Designing a minibinder against human CEACAM5

The target is the Ig-like V-type domain of the human cell adhesion molecule CEACAM5.

Target sequence: KLTIESTPFNVAEGKEVLLLVHNLPQHLFGYSWYKGERVDGNRQIIGYVIGTQQATPGPAYSGREIIYPNASLLIQNIIQNDTGFYTLHVIKSDLVNEEATGQFRVYPEL

Starting binder sequence: DDMPLEEFVKTEENRRIFRRNLEGFVRRIKELREADPNSSMYKYYMNFLDSIRDDVPDPFVQSLIRELEKKYLQ

A model of the two together, with the target as the first chain:
Amino acid sequence: KLTIESTPFNVAEGKEVLLLVHNLPQHLFGYSWYKGERVDGNRQIIGYVIGTQQATPGPAYSGREIIYPNASLLIQNIIQNDTGFYTLHVIKSDLVNEEATGQFRVYPEL
Amino acid sequence: DDMPLEEFVKTEENRRIFRRNLEGFVRRIKELREADPNSSMYKYYMNFLDSIRDDVPDPFVQSLIRELEKKYLQ
């Protein structure tokens, strides 16, 4: 089952977090990340189409995100507003798609 | 199922499933275009459709894409 692991879960302001993807299907056309608990185009961070190697930044893209070939998402220079849920949606070859949600919490540096 | 598309569409049952799913996807593209053709979601979904059209030579898949584009996207 597709799952998201936040590393770390509690992340200090100014640091980085990796939303690590587990059990990514091997035969897929693309994937897209969203801020929040569901697929919402108004909160799209970035979508990636594997065949064209084209990334599409969305309205929630901040310039601090890096997406990896295994769909994992690195967010750098973390700010308080980054706290919350992040949803990955995967478009599989049979178009029986999958999604999973991860989360992390940001705490201020002392 | 986790298999290549060309393998998936070898059976009649899977062709029916793929047709149903792709039709839903193309209808969603039409909705996104009507709402805002400059949205990142529309661009992302169109890039996906373009990648299948350009990179998947299977005749069933190609014929289906042409049919659905004509029906919904003109």
């Amino acid at each position: 089952k597709l799952t998201i692991e936040s590393t770390p879960f509690n992340v200090a302001e100014g640091k980085e977090v990796l939303l690590l993807v587990h059990n990514l299907p091997q035969h897929l056309f693309g994937y897209s990340w969203y801020k929040g608990e569901r697929v919402d185009g108004n909160r799209q961070i970035i979508g990636y189409v594997i065949g064209t190697q084209q990334a599409t930044p969305g309205p929630a893209y901040s310039g601090r995100e890096i997406i990896y070939p295994n769909a994992s998402l690195l967010i750098q220079n973390i700010i308080q507003n980054d706290t919350g849920f992040y949803t990955l949606h995967v478009i599989k070859s049979d178009l029986v798609n999958e999604e999973a949600t991860g989360q992390f919490r940001v705490y201020p540096e002392l | 199922d986790d298999m290549p598309l060309e393998e998936f569409v070898k059976t009649e049952e899977n062709r029916r499933i793929f047709r149903r799913n792709l039709e839903g996807f193309v209808r969603r593209i039409k909705e996104l275009r009507e709402a805002d053709p400059n949205s990142s979601m529309y661009k992302y979904y169109m890039n996906f459709l373009d990648s299948i059209r350009d990179d998947v030579p299977d005749p069933f898949v190609q014929s289906l894409i042409r049919e659905l584009e004509k029906k919904y996207l003109q």

Every structure and binding outcome described here is a computer prediction, not a measurement.

Would p.Asn21Arg + p.Tyr44Trp + p.Ile52Met strengthen the binder's grip on the target? Yes, predicted binding strengthens, and this variant becomes the incumbent, the best design so far and the base for further mutations. In the binder's second helix, Arg21 keeps asparagine's hydrogen bond to the backbone of target Asp94, adds a salt bridge to that residue, and extends its packing from target Leu95 to Val96.

In the third helix, binder Trp44 lies across the target's strands much as tyrosine did, over Tyr31, Ser32 and Gly47. It exchanges target Val49 for His89, and its hydrogen bond moves from the backbone of target Tyr31 to that of Tyr48. Binder Met52, like isoleucine, rests on target Phe29. The charge pair and broader ring are both plausible contributors, but this trial cannot separate them.

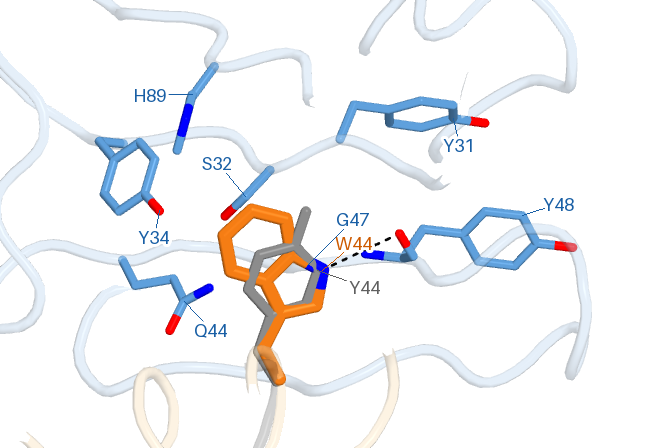
The p.Tyr44Trp site, with the old side chain in gray, the new one in orange, and target residues including Tyr31, Tyr48 and His89 in blue. Only one of the repeated predictions is pictured each time, with dashes for its possible hydrogen bonds; the text counts only contacts that most of the models share.

What is the expected affinity change for p.Phe18Trp + p.Trp44Leu + p.Met52Leu? A decrease, so the incumbent stays. Binder Trp18 retains target Asp94 and Leu95 and adds a hydrogen bond to the backbone of Ser93, while binder Leu52 still meets target Phe29. The likely cost is at binder position 44, where leucine reaches only target Gly47 and Thr56 and has no side-chain donor to replace tryptophan's hydrogen bond.

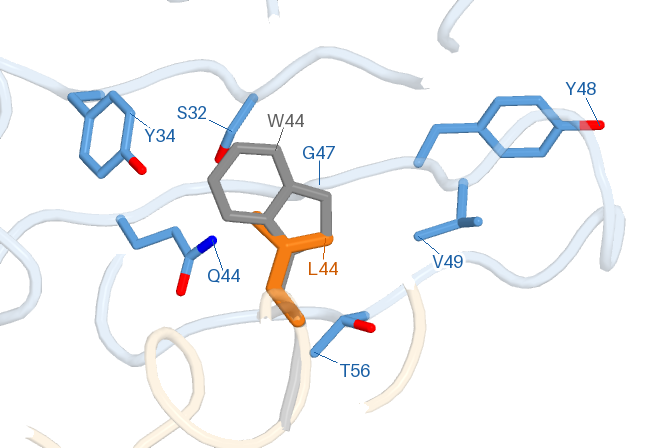
The p.Trp44Leu mutation beside target Gly47, Tyr48 and Thr56.

Is p.Leu5Tyr + p.Asn47Gln something I'd regret ordering? Probably, since predicted binding gets worse. Binder Tyr5, in the first helix, touches target Phe29 and Ser93 just as leucine did. Binder Gln47 keeps the hydrogen bond to target Thr56 but shifts its packing from Val49 to Gln54. Elsewhere, binder Phe18 loses target Asp94 and binder Met41 gains target Val39. These small rearrangements do not clearly explain the decline.

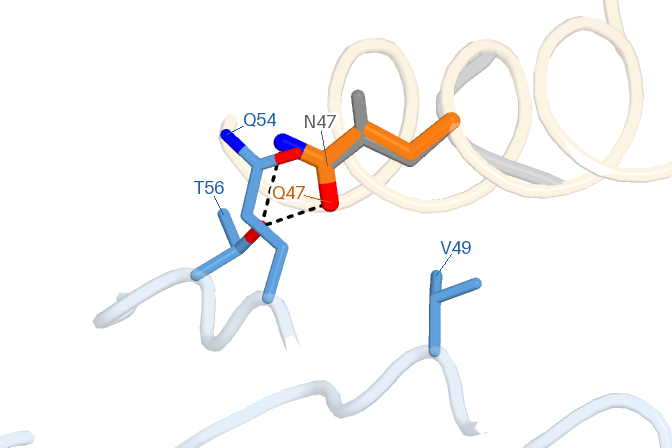
The p.Asn47Gln mutation with target Val49, Gln54 and Thr56.

Would the p.Arg21Tyr + p.Met41Lys variant bind less well than the incumbent? Yes, it is predicted to bind far less well. The binder cannot be placed reliably, so its new contacts are unknown. Tyrosine cannot form the salt bridge to target Asp94, and lysine brings a charge to where methionine lay against target Tyr34 and Gly41. Either could be responsible.

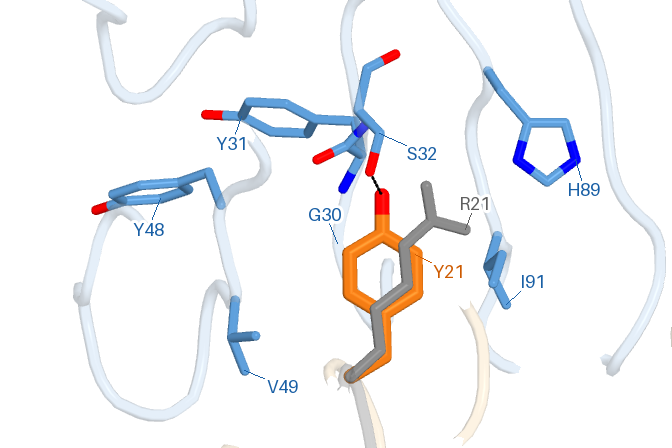
The p.Arg21Tyr mutation, with the old binder laid onto the new pose, near target Tyr31, Val49 and Ile91.

Does p.Ser40Gln + p.Asn47Ser improve or worsen binding? It greatly worsens predicted binding. Binder Ser40 hydrogen-bonds to target Gln44, whereas the longer glutamine bonds to the backbone of target Pro57 and lies against Gly58 and Pro59. The backbone of binder Met41 also loses its bond to target Gln44. At binder position 47, the short serine gives up the bond to target Thr56 and only grazes Val49. Both mutations may therefore undo polar anchors of the third helix.

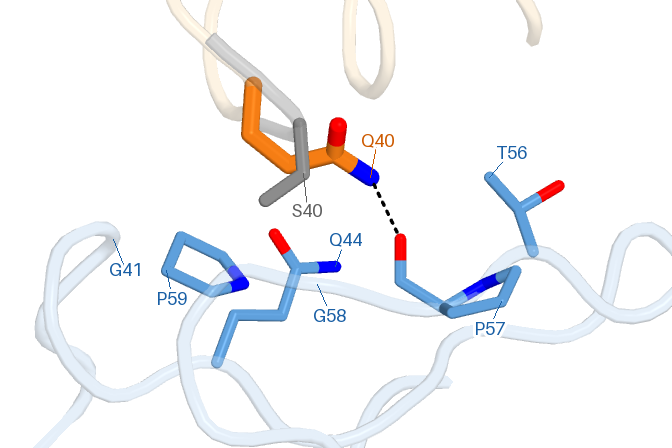
The p.Ser40Gln mutation with target Gln44, Pro57, Gly58 and Pro59.

With p.Met3Gln + p.Phe18Asn + p.Trp44Asn, is binding tightened or loosened? Loosened a great deal, according to the prediction, and the modelled complex is too uncertain to read. Binder Met3 had little contact to lose. The likelier cause is putting small polar side chains in place of the aromatic rings that cover target Leu95 and the strands around Gly47.

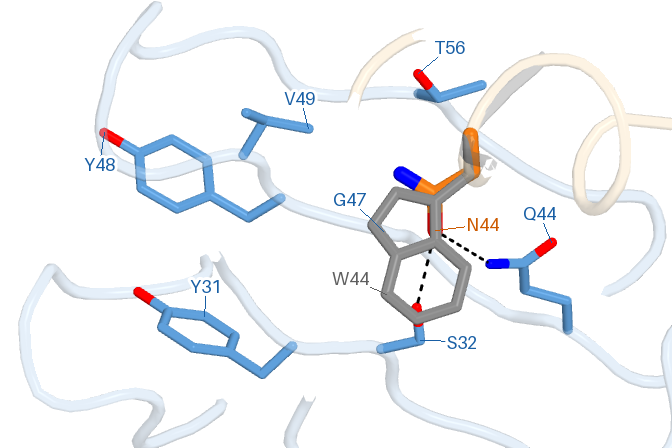
The p.Trp44Asn mutation near target Tyr31, Gly47 and Tyr48.

Would p.Asp2Asn strengthen the binder's hold? No, it weakens the predicted grip. In the binder's N-terminal loop, Asn2 preserves the hydrogen bonds to the backbone of target Gln26 and His27 and still touches Pro25, but its packing moves from Gln26 to His27. The backbone of binder Met3 even gains a bond to target Ser93. Since this mutation comes alone and hardly alters size, the lost negative charge is a reasonable suspect, although the aspartate shows no salt bridge.

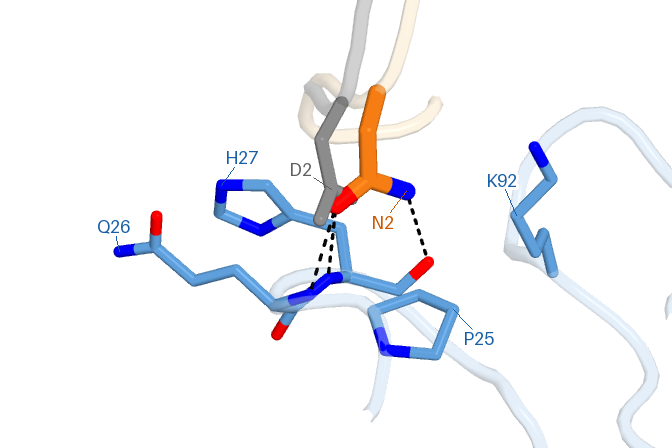
The p.Asp2Asn mutation with target Pro25, Gln26, His27 and Lys92.

How is affinity expected to change with p.Pro4Gln + p.Met41Phe + p.Trp44Leu? The computed affinity falls. Binder Gln4 stays against target His27. Binder Phe41 adds target Val39 to methionine's contacts but loses the backbone hydrogen bond to target Gln44, and binder Leu44 again covers only target Gly47 and Thr56. Binder Leu5 also slips off target Phe29. New packing of binder Phe25 and Met52 against target Leu95 apparently cannot make up the difference.

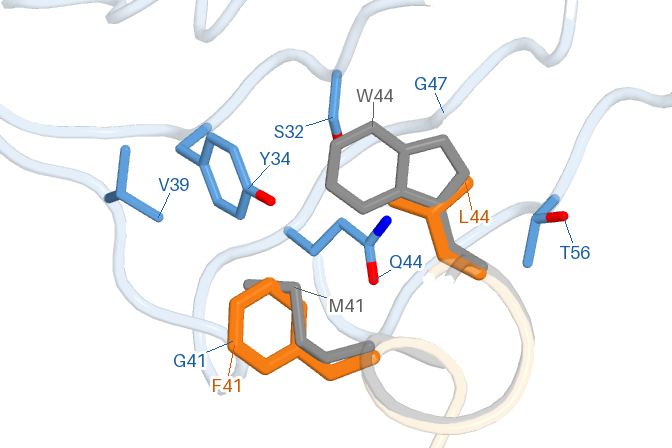
The p.Met41Phe + p.Trp44Leu mutations among target Tyr34, Val39, Gln44 and Gly47.

Would I regret ordering p.Pro4Ser + p.Ser51Tyr? No, predicted binding improves slightly, and both mutations pass into the new incumbent. Binder Ser4 touches target His27 as proline did. At binder position 51, serine only brushed the target, while tyrosine reaches from the third helix onto target Phe29, Val49, Gly51 and Thr52. Binder Asn47 also gains target Gln54. A ring covering that partly hydrophobic patch seems the best explanation, though it is not tested alone.

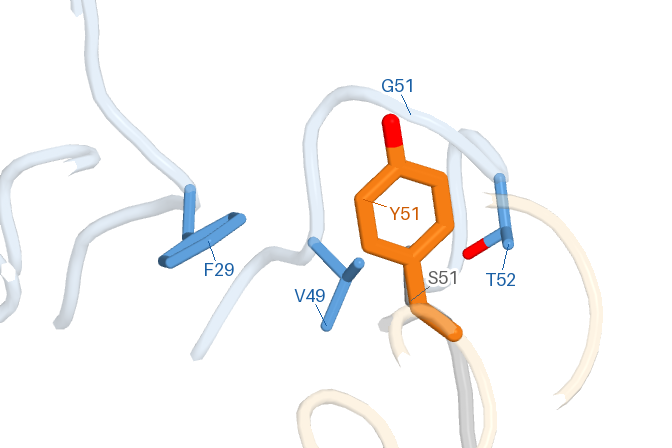
The p.Ser51Tyr mutation with target Phe29, Val49, Gly51 and Thr52.

Would p.Trp44Phe + p.Asn47Arg + p.Ile65Leu bind less well than this incumbent? Yes, weaker binding is predicted. Binder Phe44 keeps much of the strand contact and picks up target Val49, but loses His89, Ile91 and the hydrogen bond to Tyr48. Binder Tyr51 meanwhile loses target Val49. Binder Arg47 retains asparagine's contacts with target Gln54 and Thr56, and binder position 65 makes no lasting contact either way, so suspicion falls mainly on the smaller ring.

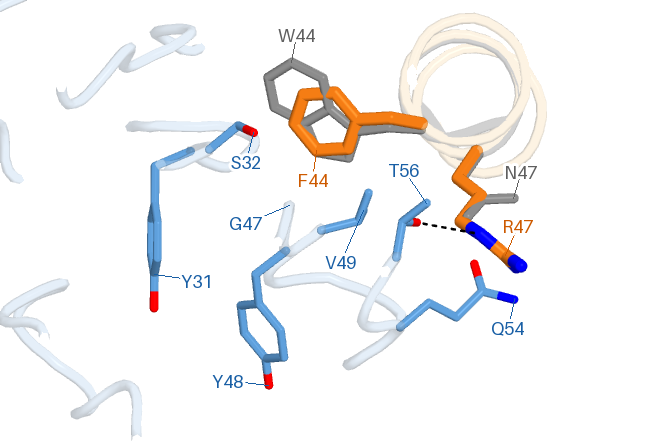
The p.Trp44Phe + p.Asn47Arg mutations beside target Tyr48, Val49, Gln54 and Thr56.

Can you tell me whether p.Met3His + p.Met41Gln + p.Lys43Met improves or worsens binding to the target? Neither; the prediction looks neutral, and the incumbent stays. Binder positions 3 and 43 remain at the fringe of the interface. Binder Gln41 replaces packing against target Tyr34 with a hydrogen bond, while keeping the contact with target Gly41 and its backbone bond to target Gln44. A flexible, uncharged side chain seems acceptable here even when polar.

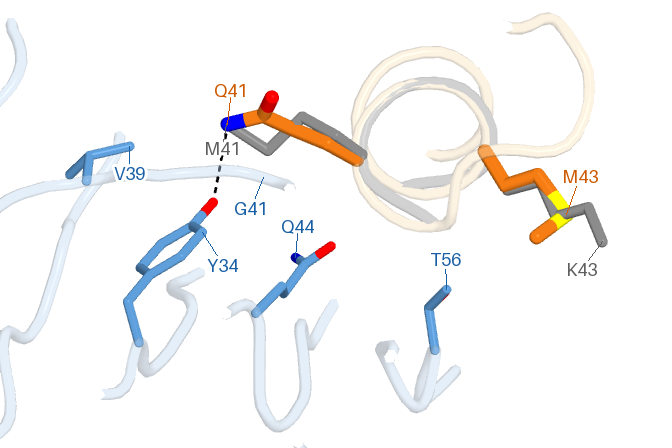
The p.Met41Gln + p.Lys43Met mutations with target Tyr34, Gly41, Gln44 and Thr56.

With p.Asp2Ser + p.Phe8Leu, does binding tighten or loosen? It loosens, by the look of the prediction. Binder Ser2 keeps the hydrogen bonds to the target backbone, but its packing moves from target Pro25 and Gln26 to His27 and Lys92. Binder Leu8 still meets target Asp94, while binder Leu5 loses target Phe29. This fits a preference for aspartate at binder position 2, though removing the ring at position 8 may also matter.

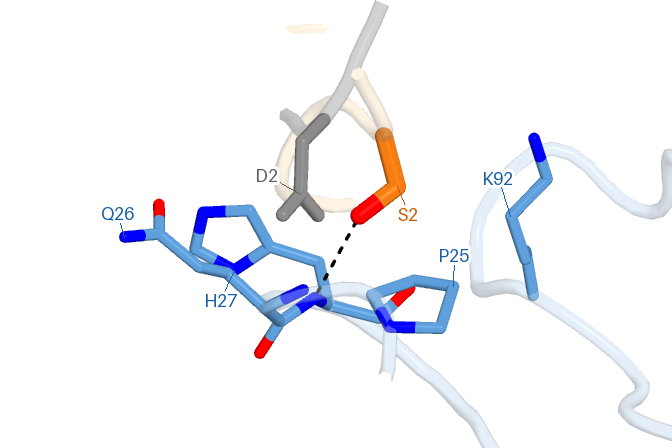
The p.Asp2Ser mutation near target Pro25, Gln26, His27 and Lys92.

Would p.Asp2Met + p.Phe25Met + p.Ser40Asn give a stronger grip? No, the modelled grip is far weaker. Binder Met2 lies against target His27 and Lys92 through Asp94 without aspartate's hydrogen bonds, and binder position 25 loses its faint contact. Binder Asn40, like glutamine earlier, leaves target Gln44 for the backbone of Pro57. The bonds from binder Met41 to target Gln44 and from binder Trp44 to target Tyr48 also disappear, suggesting a disturbance that spreads along the third helix.

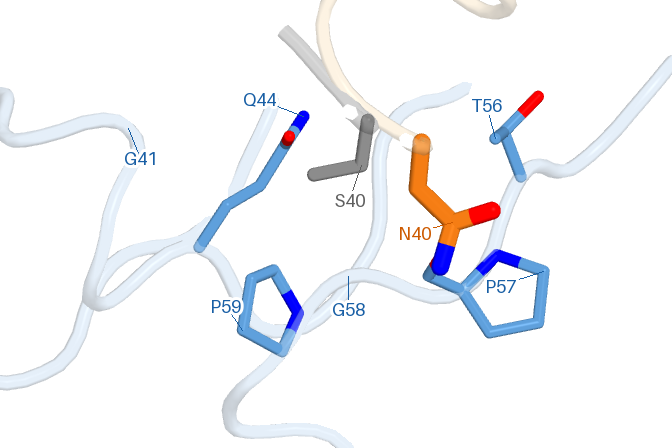
The p.Ser40Asn mutation with target Gln44, Thr56, Pro57 and Gly58.

What affinity change is expected from p.Phe48Leu? A predicted increase, which makes this variant the incumbent. Binder Leu48, in the third helix, keeps target Phe29 and Val49 but gives up Gly30 and Ile91, while binder Met52 gains target Leu95. The improvement belongs to this mutation alone, though the contacts only hint at why. Perhaps the smaller side chain lets its neighbours settle more closely against the target.

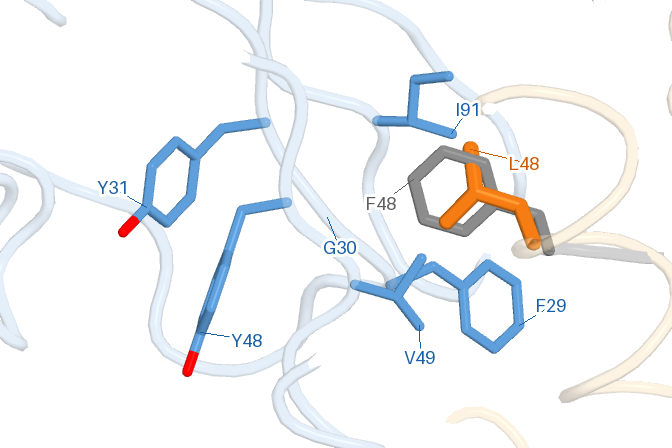
The p.Phe48Leu mutation with target Phe29, Gly30, Val49 and Ile91.

The best design overall carries p.Pro4Ser + p.Asn21Arg + p.Tyr44Trp + p.Phe48Leu + p.Ser51Tyr + p.Ile52Met. It is predicted to bind far better than the starting binder, and its interface is modelled with confidence.

Final binder sequence: DDMSLEEFVKTEENRRIFRRRLEGFVRRIKELREADPNSSMYKWYMNLLDYMRDDVPDPFVQSLIRELEKKYLQ

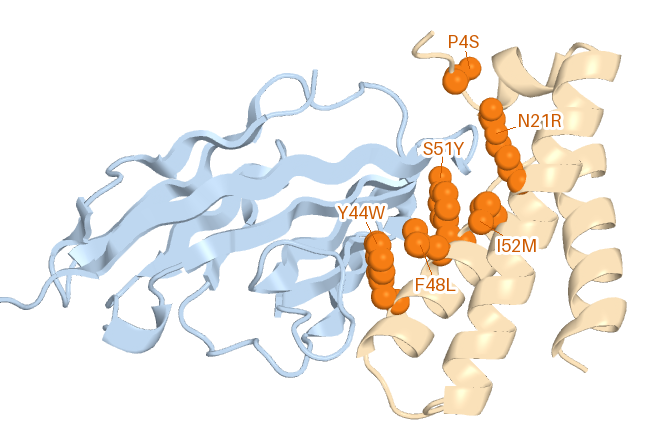
The whole final complex, with the target in pale blue, the binder in pale orange, and side chains that differ from the start as orange spheres.

Against this target, the predictions favor a binder whose third helix covers the exposed strands with well-fitted hydrophobic groups. Tryptophan at binder position 44 offers both a broad ring and a hydrogen bond to the target backbone. Every trial replacing it fares worse, although always alongside other mutations. Binder Leu48, Tyr51 and Met52 gather around target Phe29, and leucine's advantage over phenylalanine at position 48 warns against adding bulk everywhere. On the second helix, the favored design meets target Asp94 and Leu95 with a positively charged Arg21, supported by hydrophobic Phe18 and Leu22.

The predictions also favor keeping the binder's polar anchors: Asp2 against the backbone of target Gln26 and His27, Asn47 bonded to target Thr56, and a small Ser40 that holds target Gln44 together with the backbone of binder residue 41. Methionine or glutamine appears to serve at that position. The binder changes to avoid are removing the aspartate at 2 and, on the evidence of combined mutations, lengthening the serine at 40, shrinking the tryptophan at 44, or giving up Arg21 while placing lysine at 41.